# Nanobody variants against a bacterial GIY-YIG protein

The target is a bacterial GIY-YIG domain-containing protein: MEWQPCVYILASRRHGTLYVGVTSNLIGRLIQHREGLIPGFTSRYGVHRLVWYDVADTMEAAIHREKQLKRWNRDWKLRLIEEHNPGWDDLALGLGLPPVKESDT

The starting nanobody, numbered sequentially rather than by an antibody scheme: QVQLQESGGGLVQAGGSLRLSCAASGYLFGLTFMGWYRQAPGKEREFVAAINRGGDALYADSVKGRFTISRDNAKNTVYLQMNSLKPEDTAVYYCAALLLEGRMLKVYWGQGTQVTVSS

Modelled complex:
């Protein structure tokens, strides 16, 4: 049974460290990242804010898009994010998740 | 319009069990998974468990081994079996349904059911 194929970009903060991922279950994957249940890059560098995503028709298409985005230089990723999310808002709020906890100071 | 109807909350002693139910109805085109979140007083809403159409489940670390999510696809209903309950499980439990609407994902919420675990 299939979930929702998605390609997504996480950031540590506005203009921070970026991570490109692919999943069939965006909400489940975001929860895993935020709870530290996925060892590796995002847990080591606190890269949890969802700043961009796109739903794909198939996992094959999502994987292909993920590979494309991973080959892009940083400036191209920044432009992609800012085209529709210039404020670098946490898009996970629209998915029912609380904001990533950050100090106000 | 999606409607979620929760039931099964209540008061239980620590170590006890409860079973929550949530039925989804209305326009369910694009429904991908259902799950449960909870919110304790003074805290932010947190994820508890979710299950997709294929029966794959995901749990928050704080409930693994104690809670089990299951589903009845014919009824669009999910169940949360909560065992070995602790006072820190006290919260309003919300049913959630994720739908794909176009290229966007949208979460629909139930009204919540109170679970109170006394020590």
């Amino acid at each position: 049974m299939e979930w929702q194929p998605c390609v997504y970009i996480l950031a540590s903060r506005r203009h921070g460290t970026l991570y490109v991922g692919v999943t069939s279950n965006l909400i489940g994957r975001l929860i895993q990242h935020r709870e530290g249940l996925i060892p590796g890059f995002t847990s080591r560098y606190g890269v949890h804010r969802l700043v961009w995503y796109d739903v794909a028709d198939t996992m094959e298409a999502a994987i292909h898009r993920e590979k494309q985005l991973k080959r892009w230089n940083r400036d191209w990723k920044l432009r992609l994010i800012e085209e529709h999310n210039p404020g670098w808002d946490d898009l996970a709020l629209g998915l029912g998740l609380p904001p990533v906890k950050e100090s106000d100071t | 319009q999606v409607q979620l109807q929760e039931s099964g909350g209540g008061l239980v002693q620590a170590g006890g069990s409860l079973r929550l139910s949530c039925a989804a109805s209305g326009y369910l085109f694009g429904l991908t998974f259902m799950g449960w979140y909870r919110q304790a007083p003074g805290k932010e809403r947190e994820f508890v468990a979710a299950i997709n159409r294929g029966g794959d489940a995901l749990y928050a670390d704080s409930v693994k081994g104690r809670f089990t999510i299951s589903r009845d696809n014919a009824k669009n209903t999910v169940y949360l079996q909560m065992n070995s309950l602790k006072p820190e499980d006290t919260a309003v439990y919300y049913c959630a349904a994720l739908l794909l609407e176009g290229r966007m994902l949208k979460v629909y919420w139930g009204q919540g059911t109170q679970v109170t675990v006394s020590s």

All structures here were computed, so every effect on binding is a prediction rather than a measurement.

## 1. F33L, L105V and V107I

The mutant carrying F33L, L105V and V107I ranked worse than the starting design, the initial reference. In that design, F33 in CDR1 lay against target W3. In CDR3, L105 nestled among target Q4, L26, Y53, V55 and L95, while V107 also met target L95. The replacements were all hydrophobic, but the mutant had no reliable pose to show which mattered.

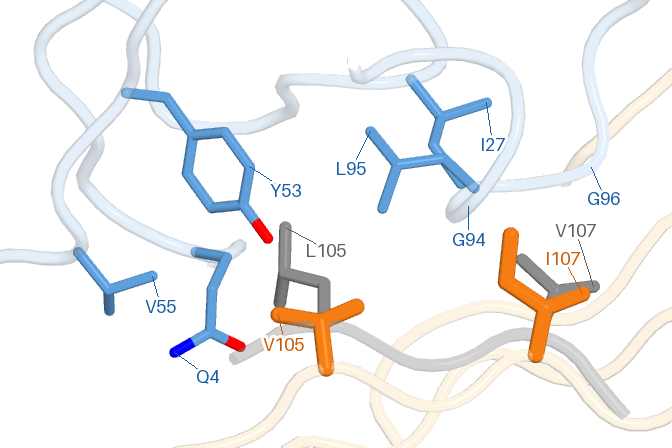
L105V and V107I laid onto the reference pose near target Y53, V55 and L95, with old side chains gray, new ones orange and target residues blue. Throughout, dashed lines are the polar contacts of just the one model drawn; a bond that most other predictions lack is treated as absent in the text.

## 2. F33I and L100Y

Pairing F33I with L100Y gave a predicted loss. Isoleucine removed the aromatic ring that had rested on target W3, and tyrosine added bulk where CDR3 had met target V55. Either could have disturbed the fit, but the new contacts could not be modeled with confidence.

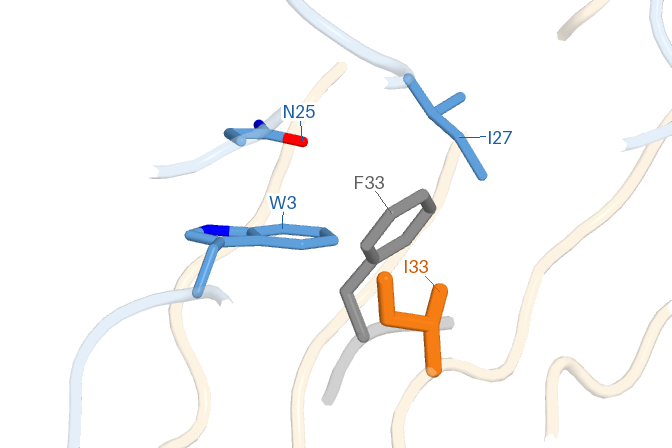
F33I beside target W3, N25 and I27.

## 3. D56F, L58N and L100I

Predicted binding was reduced by D56F, L58N and L100I. In the reference's CDR2, D56 only grazed target W3 and L58 had no consistent partner, while binder L100 leaned on target V55. Charge, polarity and branching all changed together, and the uncertain pose left the cause open.

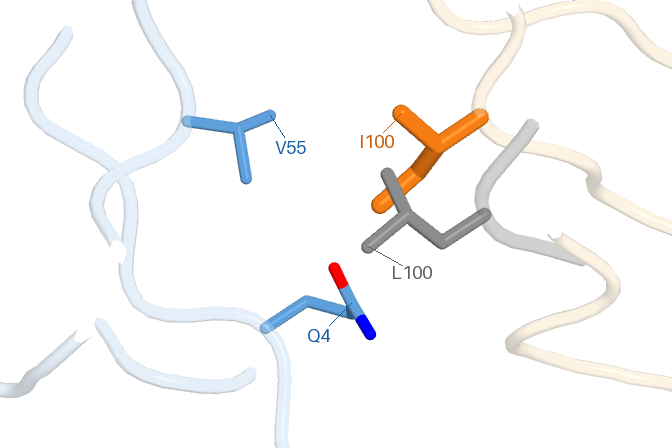
L100I near target Q4 and V55.

## 4. L100Y and L105Y

The double substitution L100Y and L105Y underperformed in silico. Both leucines had touched target V55, with binder L105 sitting in a largely hydrophobic patch. Burying a tyrosine hydroxyl without a hydrogen-bond partner is costly, which is one possible explanation, though no dependable pose emerged to support it.

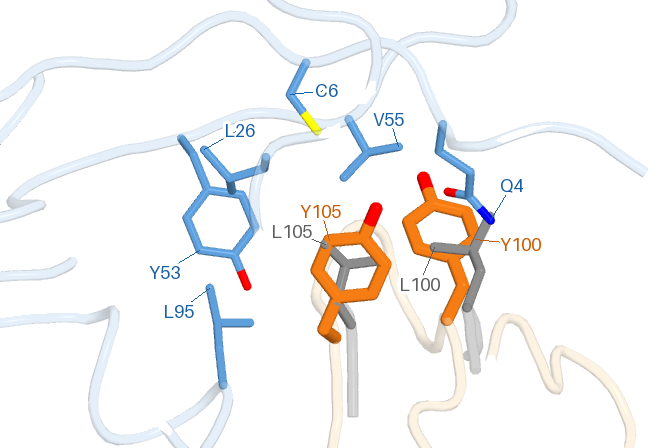
L100Y and L105Y with target Q4, C6, L26, Y53, V55 and L95.

## 5. G54R and D56E

With G54R and D56E, predicted binding was essentially unchanged, and neither was kept. In CDR2, arginine brushed target E2, where glycine had made no lasting contact. The longer acid at position 56 traded a light touch on target W3 for packing against M1. These contacts with the target's N-terminus brought no apparent net benefit.

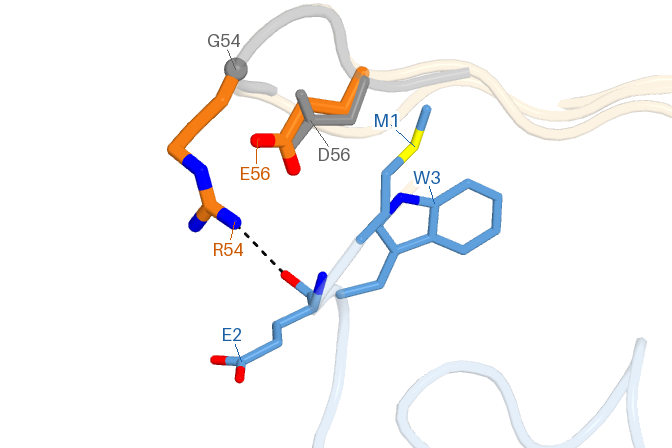
G54R and D56E near target M1, E2 and W3, with the old binder laid onto the new pose.

## 6. N52F and L58A

The combination of N52F and L58A was inferior by the score. Binder N52 had rested against target W3, whereas L58, also in CDR2, had no regular contact. Phenylalanine may have crowded the tryptophan, or alanine may have removed support for the loop. The mutant could not be placed reliably enough to tell.

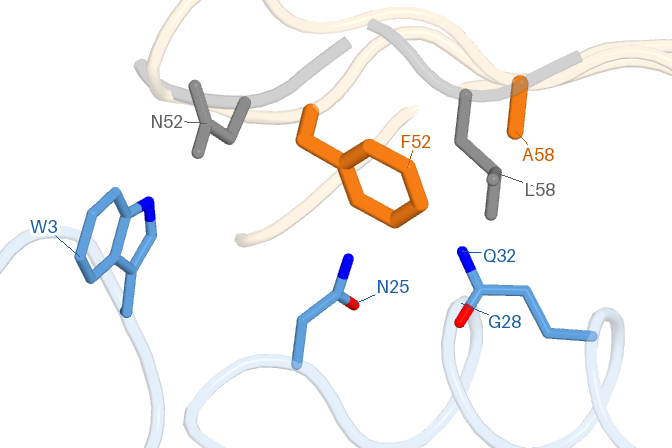
N52F and L58A with target W3, N25, G28 and Q32.

## 7. L58I, M104V and L105G

Together, L58I, M104V and L105G ranked worse. Binder L58 had lacked a steady partner and M104 had only skimmed target Y53, but L105 had reached well into the hydrophobic patch. Losing that side chain is the likeliest cause, although it was not isolated here and the mutant's pose was uncertain.

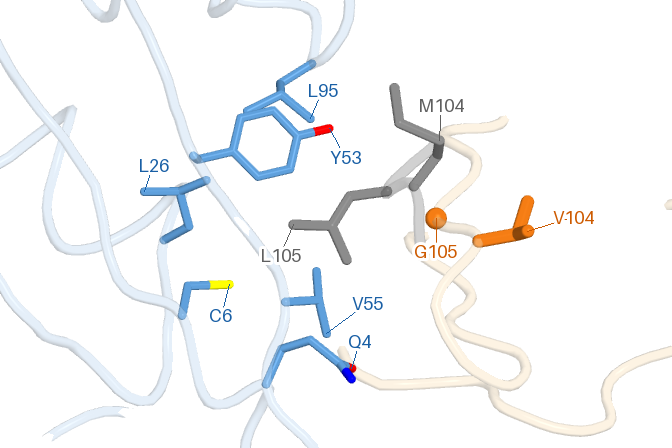
L105G and M104V laid onto the reference pose near target L26, Y53, V55 and L95.

## 8. G54E

G54E left the ranking about level and was not carried forward. Neither glycine nor glutamate at this CDR2 position held a contact with the target, so the added charge apparently had little to act on.

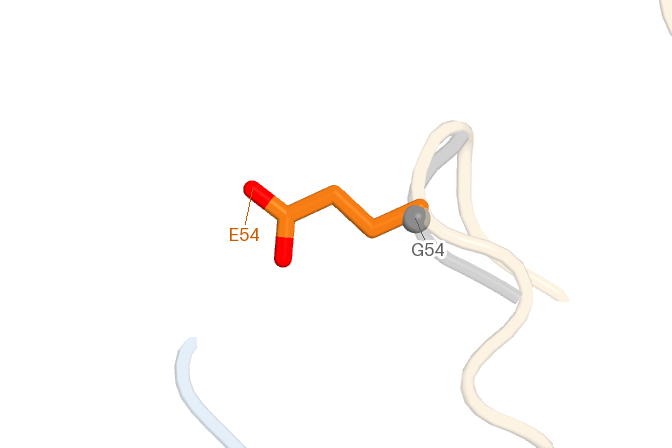
G54E with the old binder laid onto the new pose and no target residue close enough to draw.

## 9. L105V

On its own, L105V produced a predicted loss. Leucine had spanned target Q4, L26, Y53, V55 and L95, while the valine mutant had no convincing pose. Valine is shorter and branches closer to the backbone, so the patch probably needs reach as well as hydrophobicity. This substitution could have been enough to account for mutant 1.

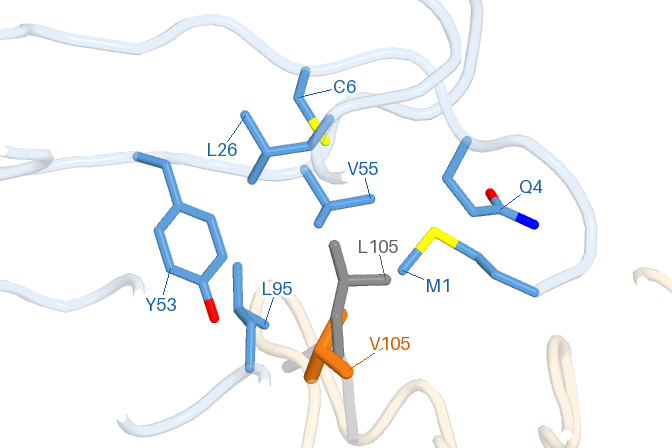
L105V among target Q4, C6, L26, Y53, V55 and L95.

## 10. A57T and L100P

The mutant with A57T and L100P outperformed the starting design in silico and became the reference. In CDR2, threonine lightly touched target W3, which alanine had not engaged. In CDR3, proline replaced leucine's packing on target V55 with glancing contacts to Q4 and V55.

Elsewhere, framework Y37 gained a hydrogen bond to the backbone of target L95 and settled against G96, while framework D61 came near the like-charged target E35. Proline restricts the backbone and may have held CDR3 in a helpful shape, but neither substitution was tested alone.

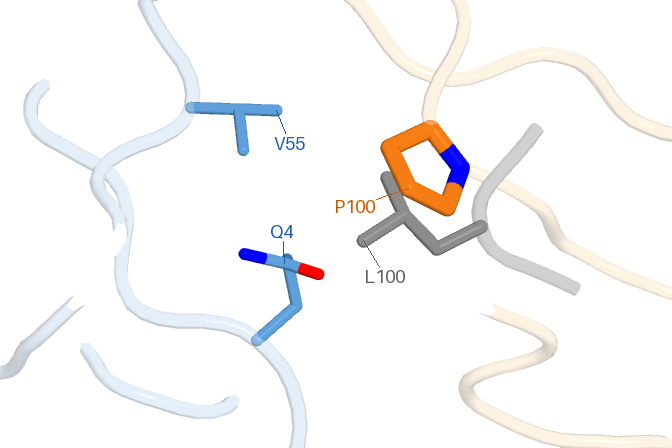
L100P beside target Q4 and V55.

## 11. N52S and R103Y

N52S with R103Y roughly tied with the new reference, which stayed in place. Serine lay against target W3 as asparagine had. In CDR3, tyrosine gave up arginine's salt bridge to target D54, instead packing against target H84 and hydrogen bonding to it. The main-chain hydrogen bond between binder position 103 and target V55 survived, and the new contacts may have offset those lost.

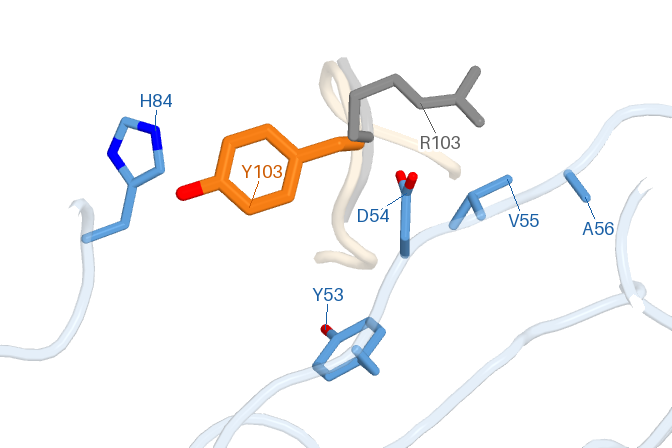
R103Y with target Y53, D54, V55 and H84.

## 12. L105F

Predicted binding was improved by L105F, which joined the reference. In the preceding reference, leucine contacted target Y53, V55 and L95. Phenylalanine kept these and the backbone hydrogen bond to target Y53, and also reached Q4, C6 and L26. Nearby, binder L98 gained packing on target I27, and binder P100 on target Q4.

The larger nonpolar ring seems to have filled the patch more completely. It also lacks the hydroxyl of the tyrosine in mutant 4, although that mutant differed in other ways.

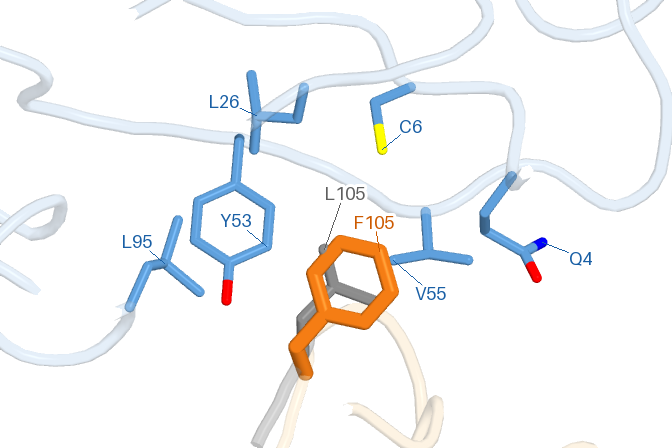
L105F among target Q4, C6, L26, Y53, V55 and L95.

## 13. T32V, M104R and F105L

Combining T32V, M104R and F105L left predicted binding about the same, so the reference stood. Restoring leucine undid the contacts gained in mutant 12. However, V32 in CDR1 sat against target W3 and Q4, which threonine had only grazed. Binder R104 added a hydrogen bond to the backbone of target Y53, and framework Y37 gained packing on target L95. These additions plausibly compensated for the missing ring.

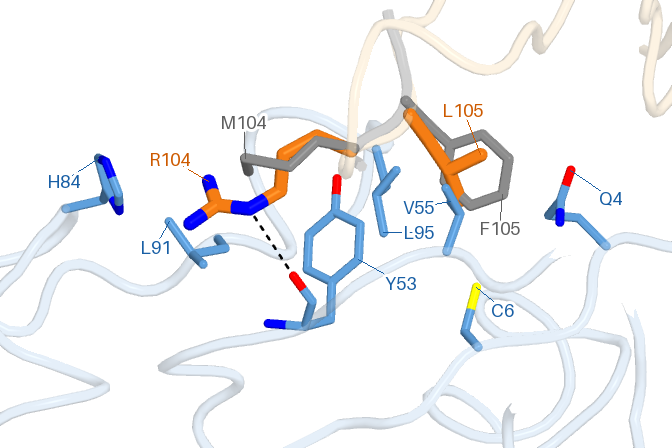
F105L and M104R near target Y53, V55, L91 and L95.

## 14. G54R

G54R alone was inferior by the score. Glycine had faintly touched target M1, and arginine made only marginal contact with M1 and E2, forming no salt bridge. These small differences do not explain the loss.

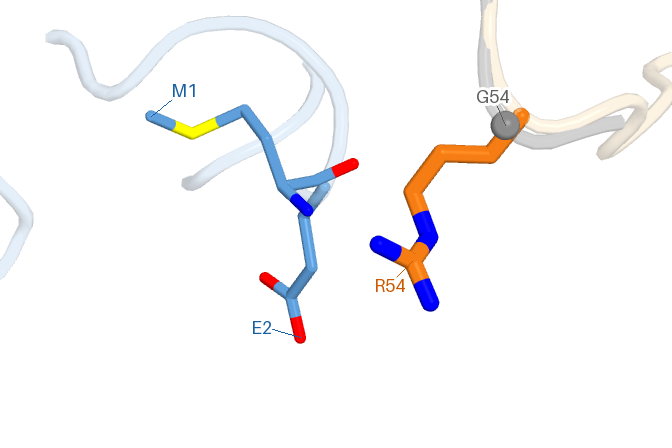
G54R near target M1 and E2.

## 15. T32V, G54R and V107L

A predicted gain came from T32V, G54R and V107L, and all three entered the reference. Binder V32 again fitted against target W3 and Q4, R54 remained at the fringe of target M1 and E2, and L107 kept valine's contact with target L95. Packing was lost between binder E44 and target P99, binder L98 and target I27, and binder P100 and target Q4.

Since G54R alone had ranked worse, the benefit probably came from a more hydrophobic residue beside target W3, a longer one against target L95, or both.

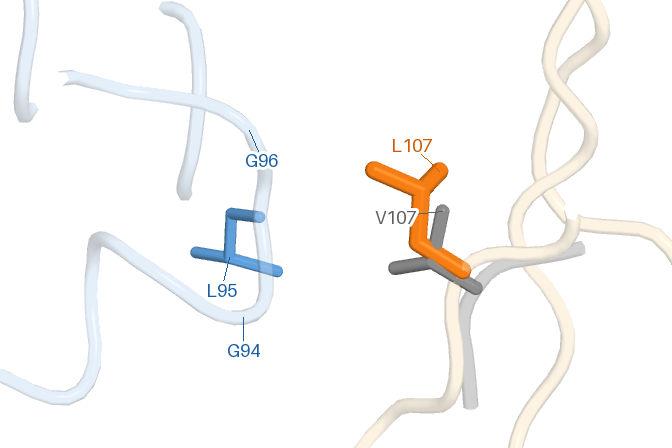
V107L beside target G94, L95 and G96.

## 16. V32T, T57I and F105W

The mutant with V32T, T57I and F105W ranked far worse. It put a hydroxyl back where binder V32 had met target W3 and Q4, enlarged a residue that had only brushed W3, and replaced the phenylalanine in the hydrophobic patch. Tryptophan may be too large for that space, but without a trustworthy pose or a separate test, this remains an inference.

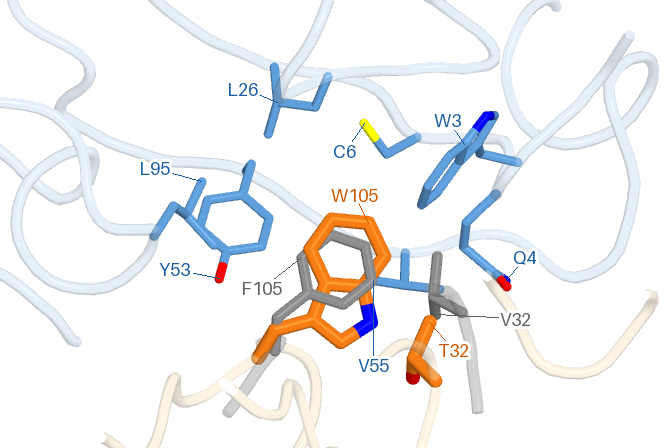
F105W and V32T with target W3, Q4, C6, L26, Y53, V55 and L95.

## 17. A50V and D56N

A50V and D56N caused a large predicted loss. Both CDR2 residues had rested on target W3, with D56 also meeting target M1. Their replacements only skimmed W3 and, for N56, target E2. Binder V32 also lost its packing on target W3, as did binder L58 on target G28. Extra bulk at position 50 or the missing charge at 56 may have loosened the whole cluster around the tryptophan.

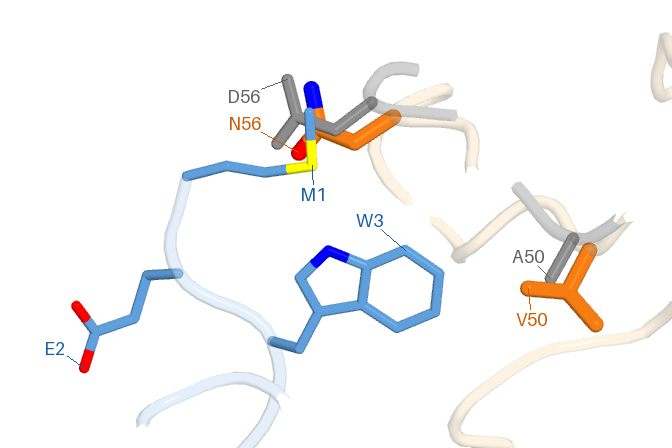
A50V and D56N near target M1, E2 and W3.

## 18. M104T

Predicted binding was sharply reduced by M104T. Threonine still lay against target Y53, as methionine had, although binder V32 lost its packing on target W3. The contacts hardly explain so large a drop. Arginine was tolerated here in mutant 13, so a long, flexible side chain may suit this part of CDR3 better than a short, branched one.

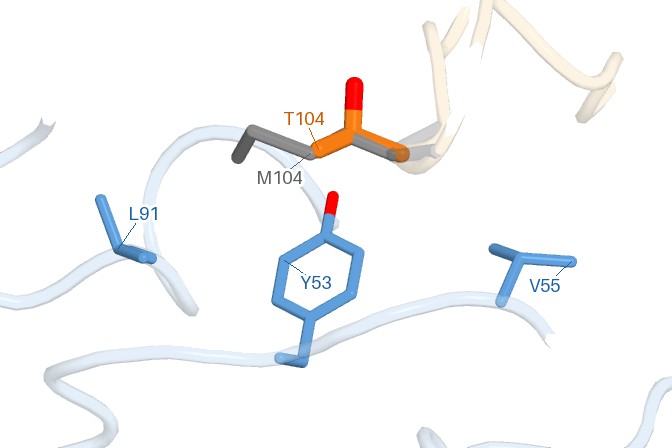
M104T with target Y53, V55 and L91.

## 19. F33V, D56W and R103W

The combination of F33V, D56W and R103W underperformed in silico by a wide margin. In the reference, binder F33 contacted target W3 and I27, D56 lay against target M1 and W3, and R103 formed a salt bridge with target D54. The substitutions removed an aromatic ring and replaced both charged residues with bulky tryptophans. No credible pose emerged, and their effects could not be separated.

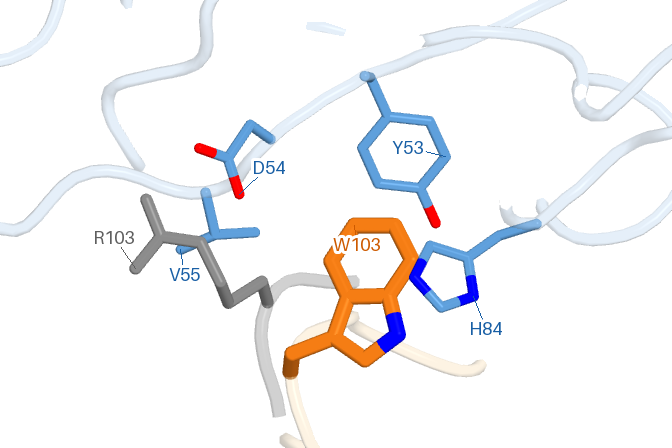
R103W laid onto the reference pose near target Y53, D54, V55 and H84.

## What this target wants from a binder

Mutant 15 was the best overall, carrying T32V, G54R, A57T, L100P, L105F and V107L. It ranked far better than the start, and its interface was predicted with confidence.

Its sequence: QVQLQESGGGLVQAGGSLRLSCAASGYLFGLVFMGWYRQAPGKEREFVAAINRRGDTLYADSVKGRFTISRDNAKNTVYLQMNSLKPEDTAVYYCAALLPEGRMFKLYWGQGTQVTVSS

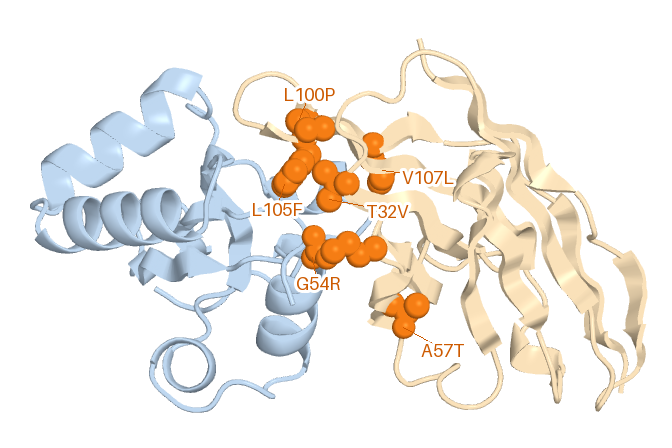
The whole final complex, with the target pale blue, the binder pale orange and side chains that differ from the start as orange spheres.

The predictions favor a large nonpolar side chain at binder position 105, facing target Q4, C6, L26, Y53, V55 and L95. Single substitutions put phenylalanine above leucine and leucine above valine. Glycine, tyrosine and tryptophan appeared only in losing combinations.

They also favor a close fit around target W3, supplied by binder V32, F33, A50, N52, D56 and L58. The best-supported choices are an aromatic ring at 33, small residues at 50 and 52, and an acid at 56, though that evidence comes from combined substitutions.

In CDR3, the favored design has proline at 100, a long side chain at 104 against target Y53, and leucine at 107 against target L95. Binder R103 pairs with target D54 and bonds through its backbone to V55, although the salt bridge appears replaceable. The framework completes the interface, with Y37 and W109 around target L95 and G96, F47 on target I27 and I31, and E44 on target P98.

The predictions argue against shortening binder residues 104 or 105, crowding target W3, or counting on a charge at binder position 54, where neither arginine nor glutamate helped alone.